Student: The target is a polymerase nucleotidyl transferase domain-containing protein from Bacteroidota.

Target sequence: MLDREQILNYLSANKAYFTSKYYVDKIGITGSFSRGDYTKNSDIDIVVFFNKEAKNNRIFRLYINLQEELEKHFHRNIDIIVNGKVLPAFQDKVLKETQYV

Starting minibinder: SSEEEFMEDAREFLEMLIEQRKEIIEDRKEVVKEYLEGKDKERVKDKLHKLLSKIRKLIPRVIFLVNVVPENQ

In silico complex, binder last:
């Protein structure tokens, strides 16, 4: 029942909150939810760019806390990909598939 | 200091990744054992799926750590 538009709408509606609390510059989805081939058990792949102030504010803790908050909200496993960085073989695919809010 | 806080943050994150790796190794042992014992195929498939999900979550976290922590720190 969770779909791509529900995820995008939630991220869009809360963009200012993510910026303020998590030092997020850009946030979006990639993977199966962006492609449309997700199932009821699919993980949600989130792409995040933190702003330059994040390193001065415990950026690794921000990463984990953001991941946990999104998991609690969606009741789904969340994978956070920072700056769209994945293994080199998949990099172009991730960049092309990402939809930002 | 800001640098000390960053390195403590990074160290705590690394420790968490090490524990997650240990969990994955133990989960793998359980999946292999159940497969070899001929257990319920749907249950084994479910456990394998969950194991793969944990591995997929770990990879972006490792990439994040290595891209943020400079080699010459």
């Amino acid at each position: 029942m969770l779909d791509r538009e529900q995820i995008l709408n939630y991220l869009s509606a809360n963009k200012a909150y993510f910026t303020s609390k998590y030092y997020v510059d850009k946030i979006g989805i990639t993977g199966s939810f962006s492609r449309g081939d997700y199932t009821k058990n699919s993980d949600i792949d989130i792409v995040v760019f933190f702003n330059k102030e994040a390193k001065n504010n415990r950026i690794f803790r921000l990463y984990i806390n953001l991941q946990e908050e999104l998991e609690k909200h969606f009741h789904r496993n969340i994978d956070i990909i920072v700056n769209g960085k994945v293994l080199p073989a998949f990099q172009d695919k991730v960049l092309k598939e990402t939809q930002y809010v | 200091s800001s640098e000390e806080e960053f390195m403590e943050d990074a160290r705590e994150f690394l420790e968490m990744l090490i524990e997650q790796r240990k969990e994955i190794i133990e989960d793998r042992k359980e999946v292999v054992k159940e497969y070899l014992e001929g257990k319920d195929k749907e249950r084994v498939k479910d456990k394998l799926h969950k194991l793969l999900s944990k591995i997929r979550k770990l990879i972006p976290r490792v990439i994040f750590l290595v891209n943020v922590v400079p080699e010459n720190q």

Tutor: Every structure and binding outcome here is predicted rather than measured.

Student: The first variant is F64→W/V69→T, in the binder's second helix. F64 sits among target F50, I59, F60, Y63 and V82, and V69 rests on target F60. What happens?

Tutor: Predicted affinity falls sharply. W64 keeps most of those neighbors but loses F50, and T69 makes no lasting contact. Tryptophan may be too bulky for this hydrophobic pocket, though the substitutions can't be judged separately.

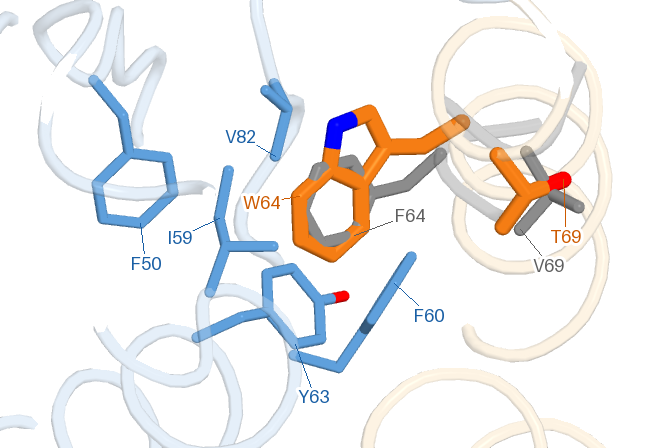
F64→W/V69→T near target F50, I59, F60, Y63 and V82, with old side chains gray, new ones orange and target residues blue. Throughout, dashed lines are the polar contacts of just the one model drawn; only those that persist from model to model count as bonds in the text.

Student: What about R56→K/R61→Y/F64→Y? Binder R56 forms a salt bridge with target D43, binder R61 lies against target Y63 and hydrogen-bonds to Q67, and F64 fills the pocket.

Tutor: The calculation strongly disfavors it and finds no reliable binding arrangement. Two tyrosines might crowd the area around target Y63, but there are no trustworthy contacts to check.

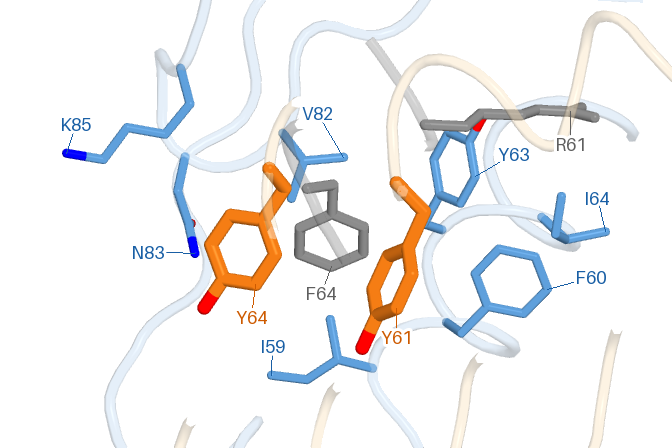
F64→Y and R61→Y near target I59, F60, Y63, I64 and V82.

Student: And S53→N/F64→Y/L65→I? Besides the pocket residue, that changes S53, which hydrogen-bonds to target N77, and L65, which touches target F60.

Tutor: A large predicted loss, again with the binder's placement uncertain. Y64 is common to both variants, which makes it a suspect, but each has other substitutions.

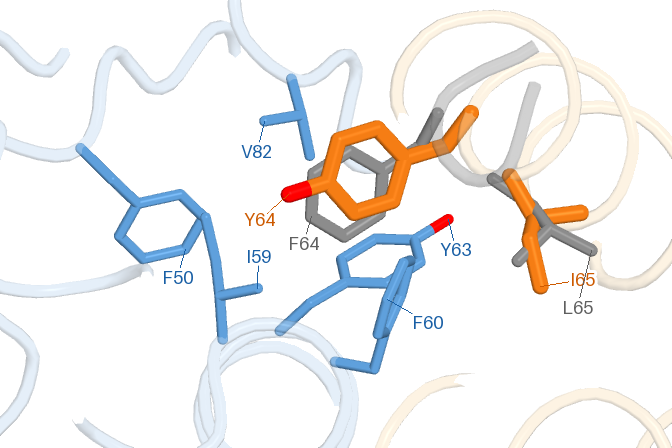
F64→Y and L65→I near target F50, I59, F60, Y63 and V82.

Student: Next is E8→D/K57→L/F64→L. Binder E8 has no regular partner, K57 pairs with target E71, and F64 is in its pocket.

Tutor: The modelled interface deteriorates. D8 stays unengaged, L57 only grazes target Q67 and I78, and L64 no longer reaches F50 or I59. The salt bridges from binder positions 56 and 57 disappear too. An underfilled pocket and lost charge pairing could both contribute.

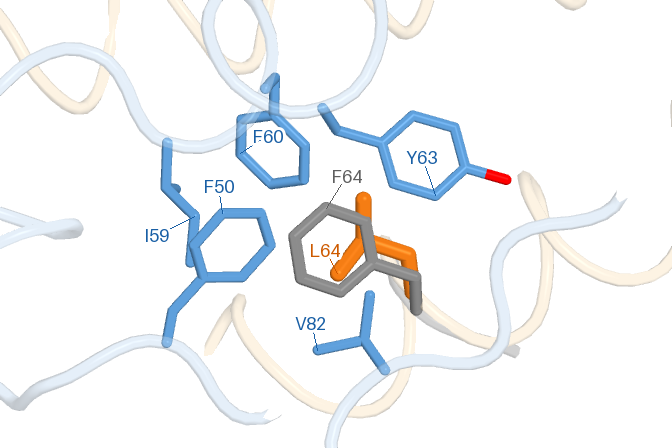
F64→L among target F50, I59, F60, Y63 and V82.

Student: What does P70→A do? That proline, in the binder's second helix, makes no consistent contact with the target.

Tutor: Predicted affinity rises, and this variant becomes the parent. A70 doesn't engage the target either. Binder R56 gains a salt bridge with target D45, while binder F6 and V69 lose touch with target K55 and F60, respectively. Alanine has the backbone NH that proline lacks, so it may steady the helix end.

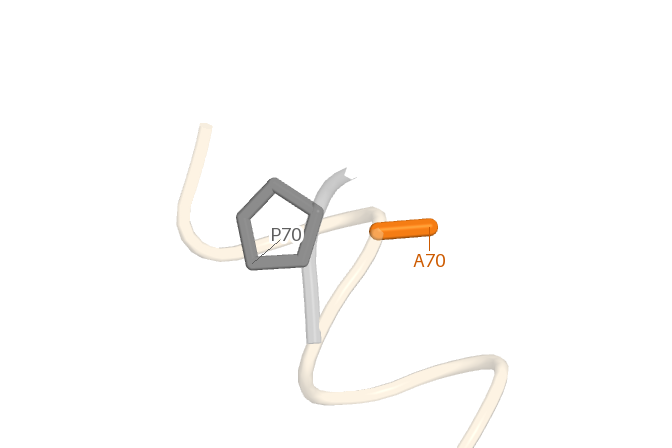
P70→A, with no target residue near enough to draw.

Student: How about M16→H, in the first helix, where the methionine leans on target I64?

Tutor: It is disfavored by the calculation. H16 still meets I64, but binder R56 loses its salt bridges to target D45 and D79, and K57 comes away from target Q67. The binder may sit a little differently; the local contact doesn't explain the result.

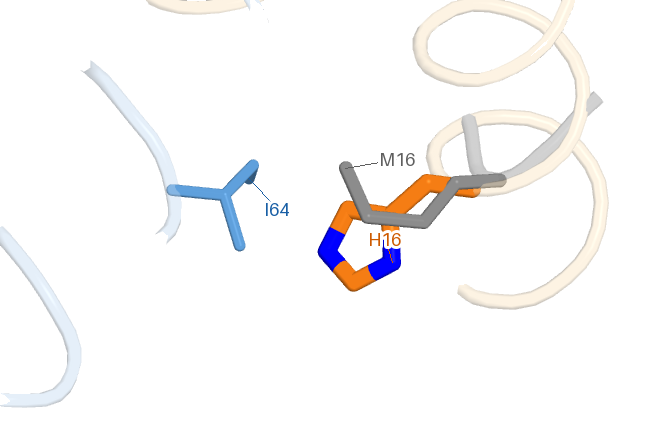
M16→H beside target I64.

Student: And S2→E? Near the binder's N-terminus, S2 hydrogen-bonds to target N56.

Tutor: Predicted affinity is essentially unchanged, so the parent stays. E2 rests against N56 without the hydrogen bond, while binder N67, V68 and E71 pick up contacts with target K85. These exchanges seem to count for little overall.

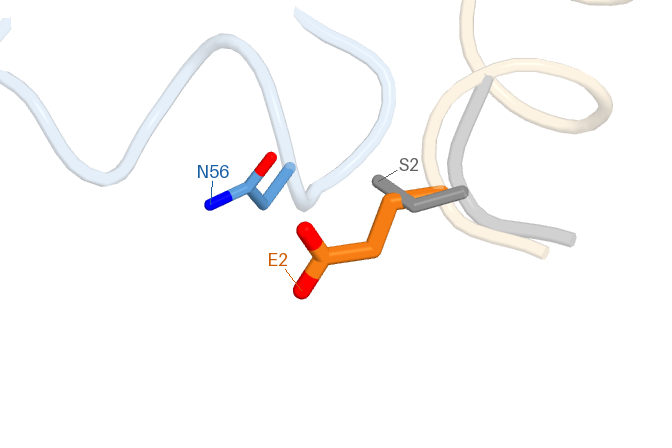
S2→E beside target N56.

Student: Then F13→W/P60→G. Binder F13 covers target F60, Y63 and I64, while P60 just brushes target Y63 and I80.

Tutor: That is a predicted loss. W13 misses I64, G60 only skims Y63, and the hydrogen bonds to target N56 and N77 go. The larger ring may fit less well, or glycine may loosen the helix.

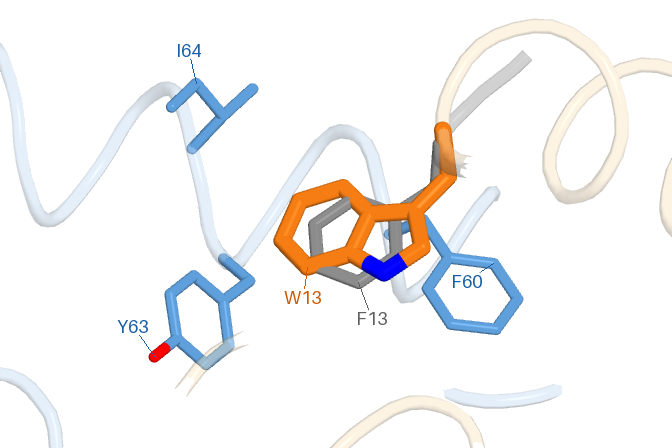
F13→W near target F60, Y63 and I64.

Student: What of L65→A/E71→L? L65 touches target F60, and the binder's E71 forms a salt bridge with target K55.

Tutor: Predicted affinity drops. A65 hardly reaches F60, and L71 finds no stable partner. Less hydrophobic cover and a missing charge pair are both plausible causes.

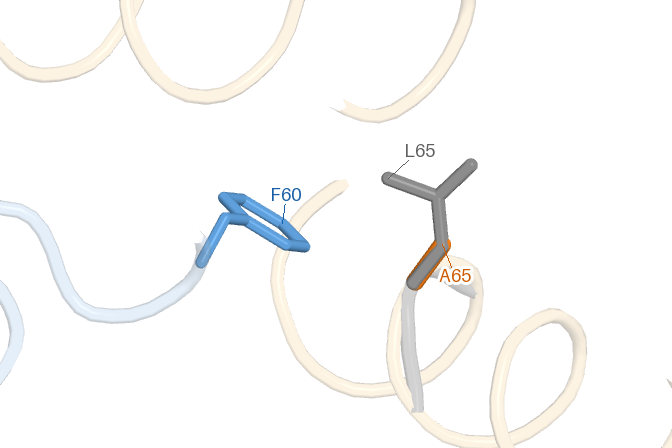
L65→A beside target F60.

Student: Now S2→A/F64→Y, changing the serine bonded to target N56 and the phenylalanine in the pocket?

Tutor: The modelled interface deteriorates. A2 loses its contact, but Y64 stays in the pocket, reaching target K85 and hydrogen-bonding to the backbone of I59. Tyrosine can therefore be accommodated in this parent, although burying its hydroxyl may cost more than the bond repays. The effect of A2 isn't separated out.

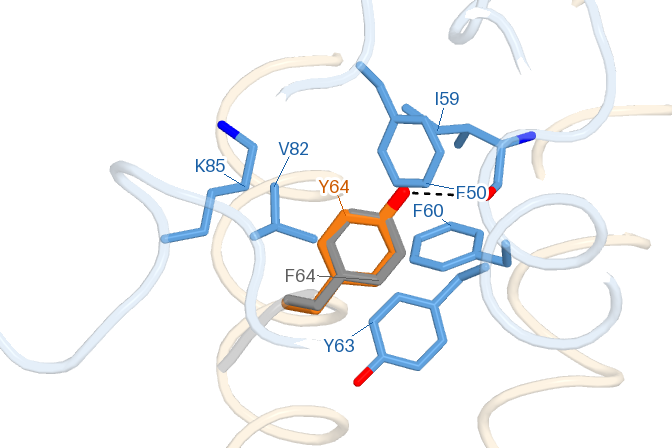
F64→Y among target F50, I59, F60, Y63, V82 and K85.

Student: What about S53→I/R56→M/K57→E? In the parent, S53 hydrogen-bonds to target D43 and N77, R56 pairs with D43, D45 and D79, and K57 contacts Q67 and pairs with target E71.

Tutor: The calculation disfavors it. I53 makes only glancing contact, and M56 none that persists. E57 hydrogen-bonds to Q67 but brings a negative charge close to target E71. This acidic stretch probably suits a basic or polar partner better.

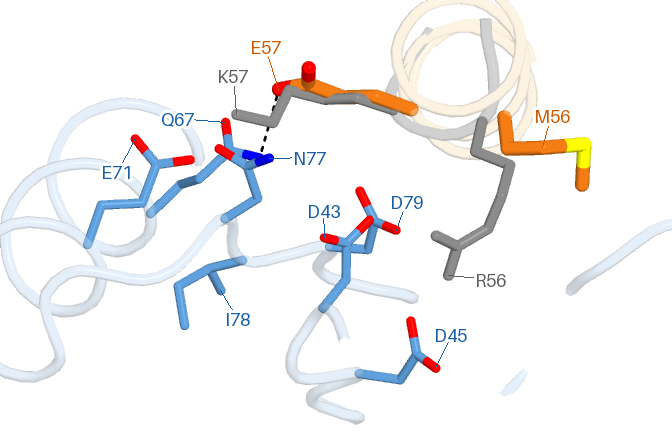
K57→E and R56→M near target D43, D45, Q67, E71, N77 and D79.

Student: And R56→Y/V68→T? R56 has those aspartate partners, and V68 lies against target F60.

Tutor: There is no appreciable predicted change, and the parent is kept. Y56 gives up the salt bridges, T68 still touches F60, and binder F64 slips from target F50. The bridges seem dispensable here, perhaps because water competes well for exposed charges.

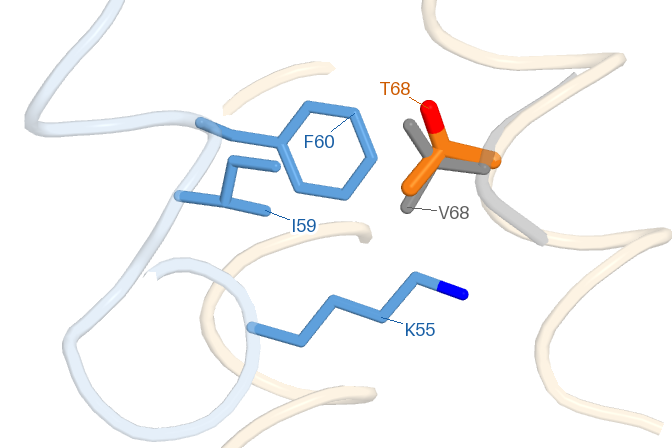
V68→T near target K55, I59 and F60.

Student: Next, E5→D/R61→F/V68→T. Binder E5 touches target R58, binder R61 meets target Y63 and Q67, and V68 meets F60.

Tutor: Predicted affinity falls steeply, and no dependable binding mode emerges. T68 was tolerated in the previous variant, which points toward D5 or F61. Both variants with a ring at binder position 61 lose their placement, hinting that a flexible chain fits better, though neither isolates it.

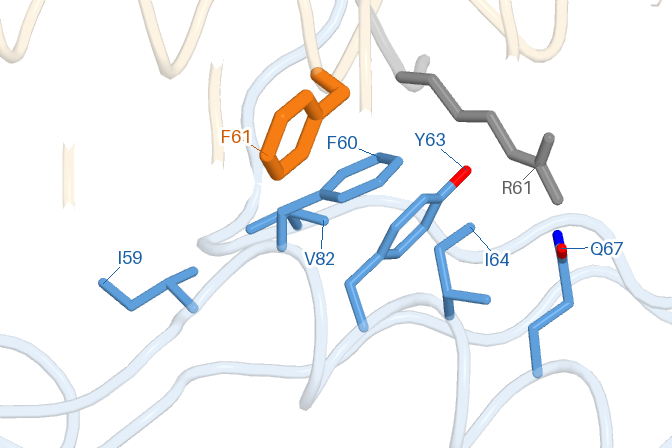
R61→F near target F60, Y63, I64 and Q67.

Student: What happens with M16→H/R61→M? M16 rests on target I64, and the binder's R61 again starts against Y63 and Q67.

Tutor: This pair is favored by the calculation and becomes the parent. H16 keeps I64 and M61 keeps Y63, while the hydrogen bonds to target Q67 and N56 are lost. Since H16 alone was disfavored, M61 makes the difference in this pairing. Methionine may cover Y63 without bringing a charge against a largely nonpolar surface.

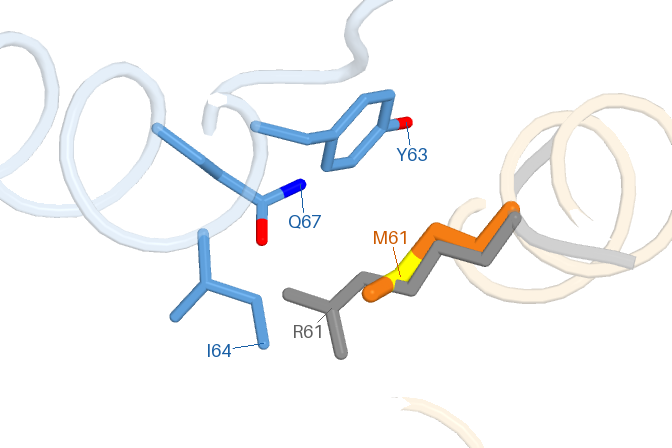
R61→M near target Y63, I64 and Q67.

Student: And E37→A/R56→K? Binder E37, in the first helix, has no lasting target contact, and R56 pairs with target D43, D45 and D79.

Tutor: Predicted affinity holds level, so neither is carried forward. A37 remains unengaged and K56 keeps all those salt bridges, suggesting that either basic side chain serves.

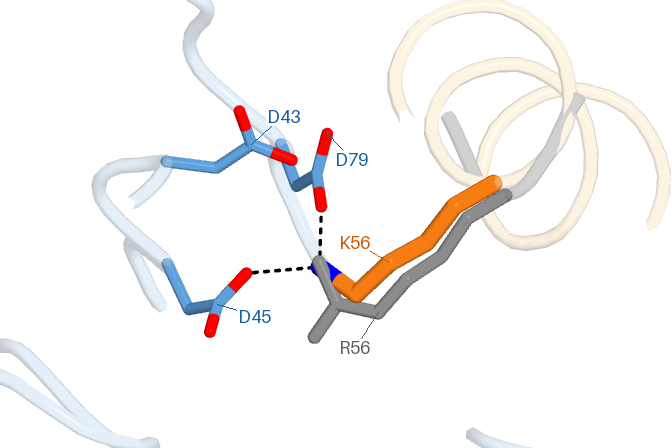
R56→K near target D43, D45 and D79.

Student: How about D9→E/P60→L/M61→R? Binder D9 touches target R58 and F60, pairs with R58, and hydrogen-bonds to the backbone of target I59, F60 and R61. P60 now sits on target I81, and M61 on Y63.

Tutor: The result is about even in the calculation, and the parent stands. E9 loses the salt bridge and backbone bonds, L60 touches target D79 as well as I81, and R61 regains Q67. Aspartate's shorter reach seems better matched to those backbone NH groups, but new contacts may offset their loss. Restoring arginine carries no evident net penalty in this combination.

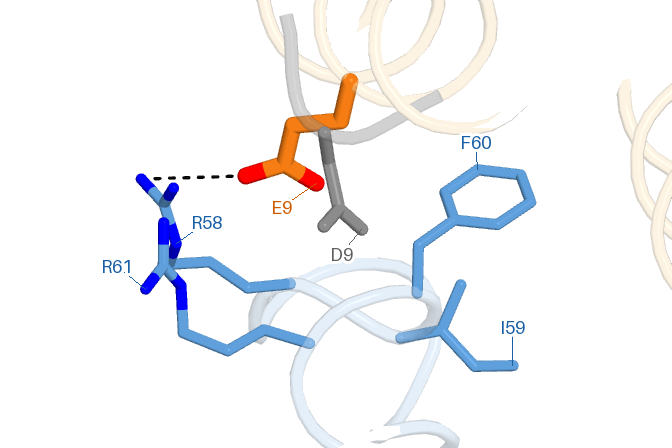
D9→E near target R58, I59, F60 and R61.

Student: What about S2→E/E5→A/N67→I? In this parent, S2 only grazes target N56, E5 has no regular partner, and N67 brushes target K85.

Tutor: A predicted gain, and all three are kept. E2 and A5 still contribute little or no contact, while I67 settles against target K85 and V86. Binder F64 and V68 also meet K85, and binder E71 shifts there from K55. Isoleucine plausibly extends the hydrophobic surface along the lysine's carbon chain and the valine, though it wasn't tried alone.

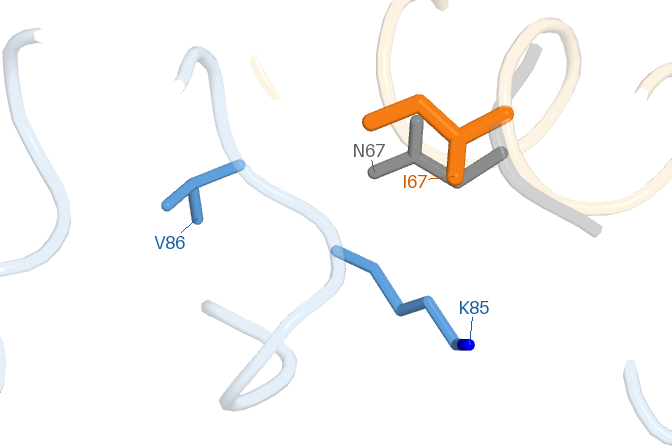
N67→I beside target K85 and V86.

Student: Which design comes out best overall?

Tutor: That last one, which carries S2→E/E5→A/M16→H/R61→M/N67→I/P70→A. It is strongly favored over the starting binder, with a confidently modelled interface.

Final sequence: SEEEAFMEDAREFLEHLIEQRKEIIEDRKEVVKEYLEGKDKERVKDKLHKLLSKIRKLIPMVIFLVIVVAENQ

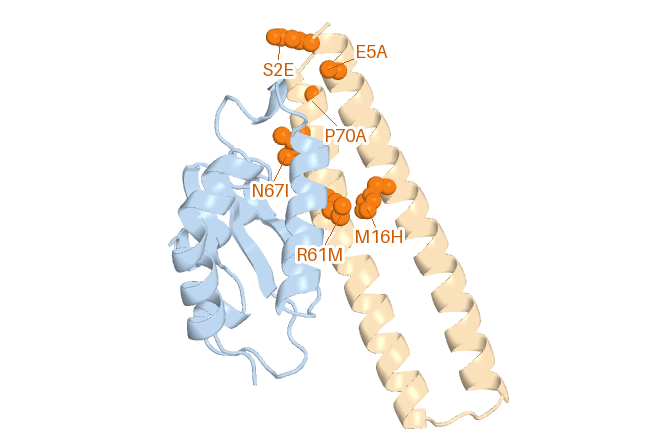
The final complex, with the target pale blue, the binder pale orange and side chains that differ from the start as orange spheres.

Student: So what does this target want from a binder?

Tutor: The predictions favor a hydrophobic center built around target F60 and Y63. Binder F64 fills the pocket they form with F50, I59 and V82, and F13 covers F60, Y63 and I64. Binder F6, A10, L65, V68 and V69 surround F60. Methionine at 61 suits Y63, at least alongside H16, and I63 and I67 extend the nonpolar contact onto target K85, V86 and L87. Alanine is preferred to proline at binder position 70, even without touching the target.

Around that center, binder D9 bonds to the target backbone, E12 pairs with target R61, K57 with target E71, and binder E71 with target K85. S53 and a basic residue at 56 complement target D43. Some of these polar contacts look negotiable, since variants lacking those of positions 9 or 56 hold level.

The predictions argue against replacing F64 with tryptophan, tyrosine or leucine, enlarging F13 or shrinking L65. They also discourage rings at binder position 61 and an acid facing target E71. Those cautions all come from combined substitutions, so the evidence against any single residue is tentative.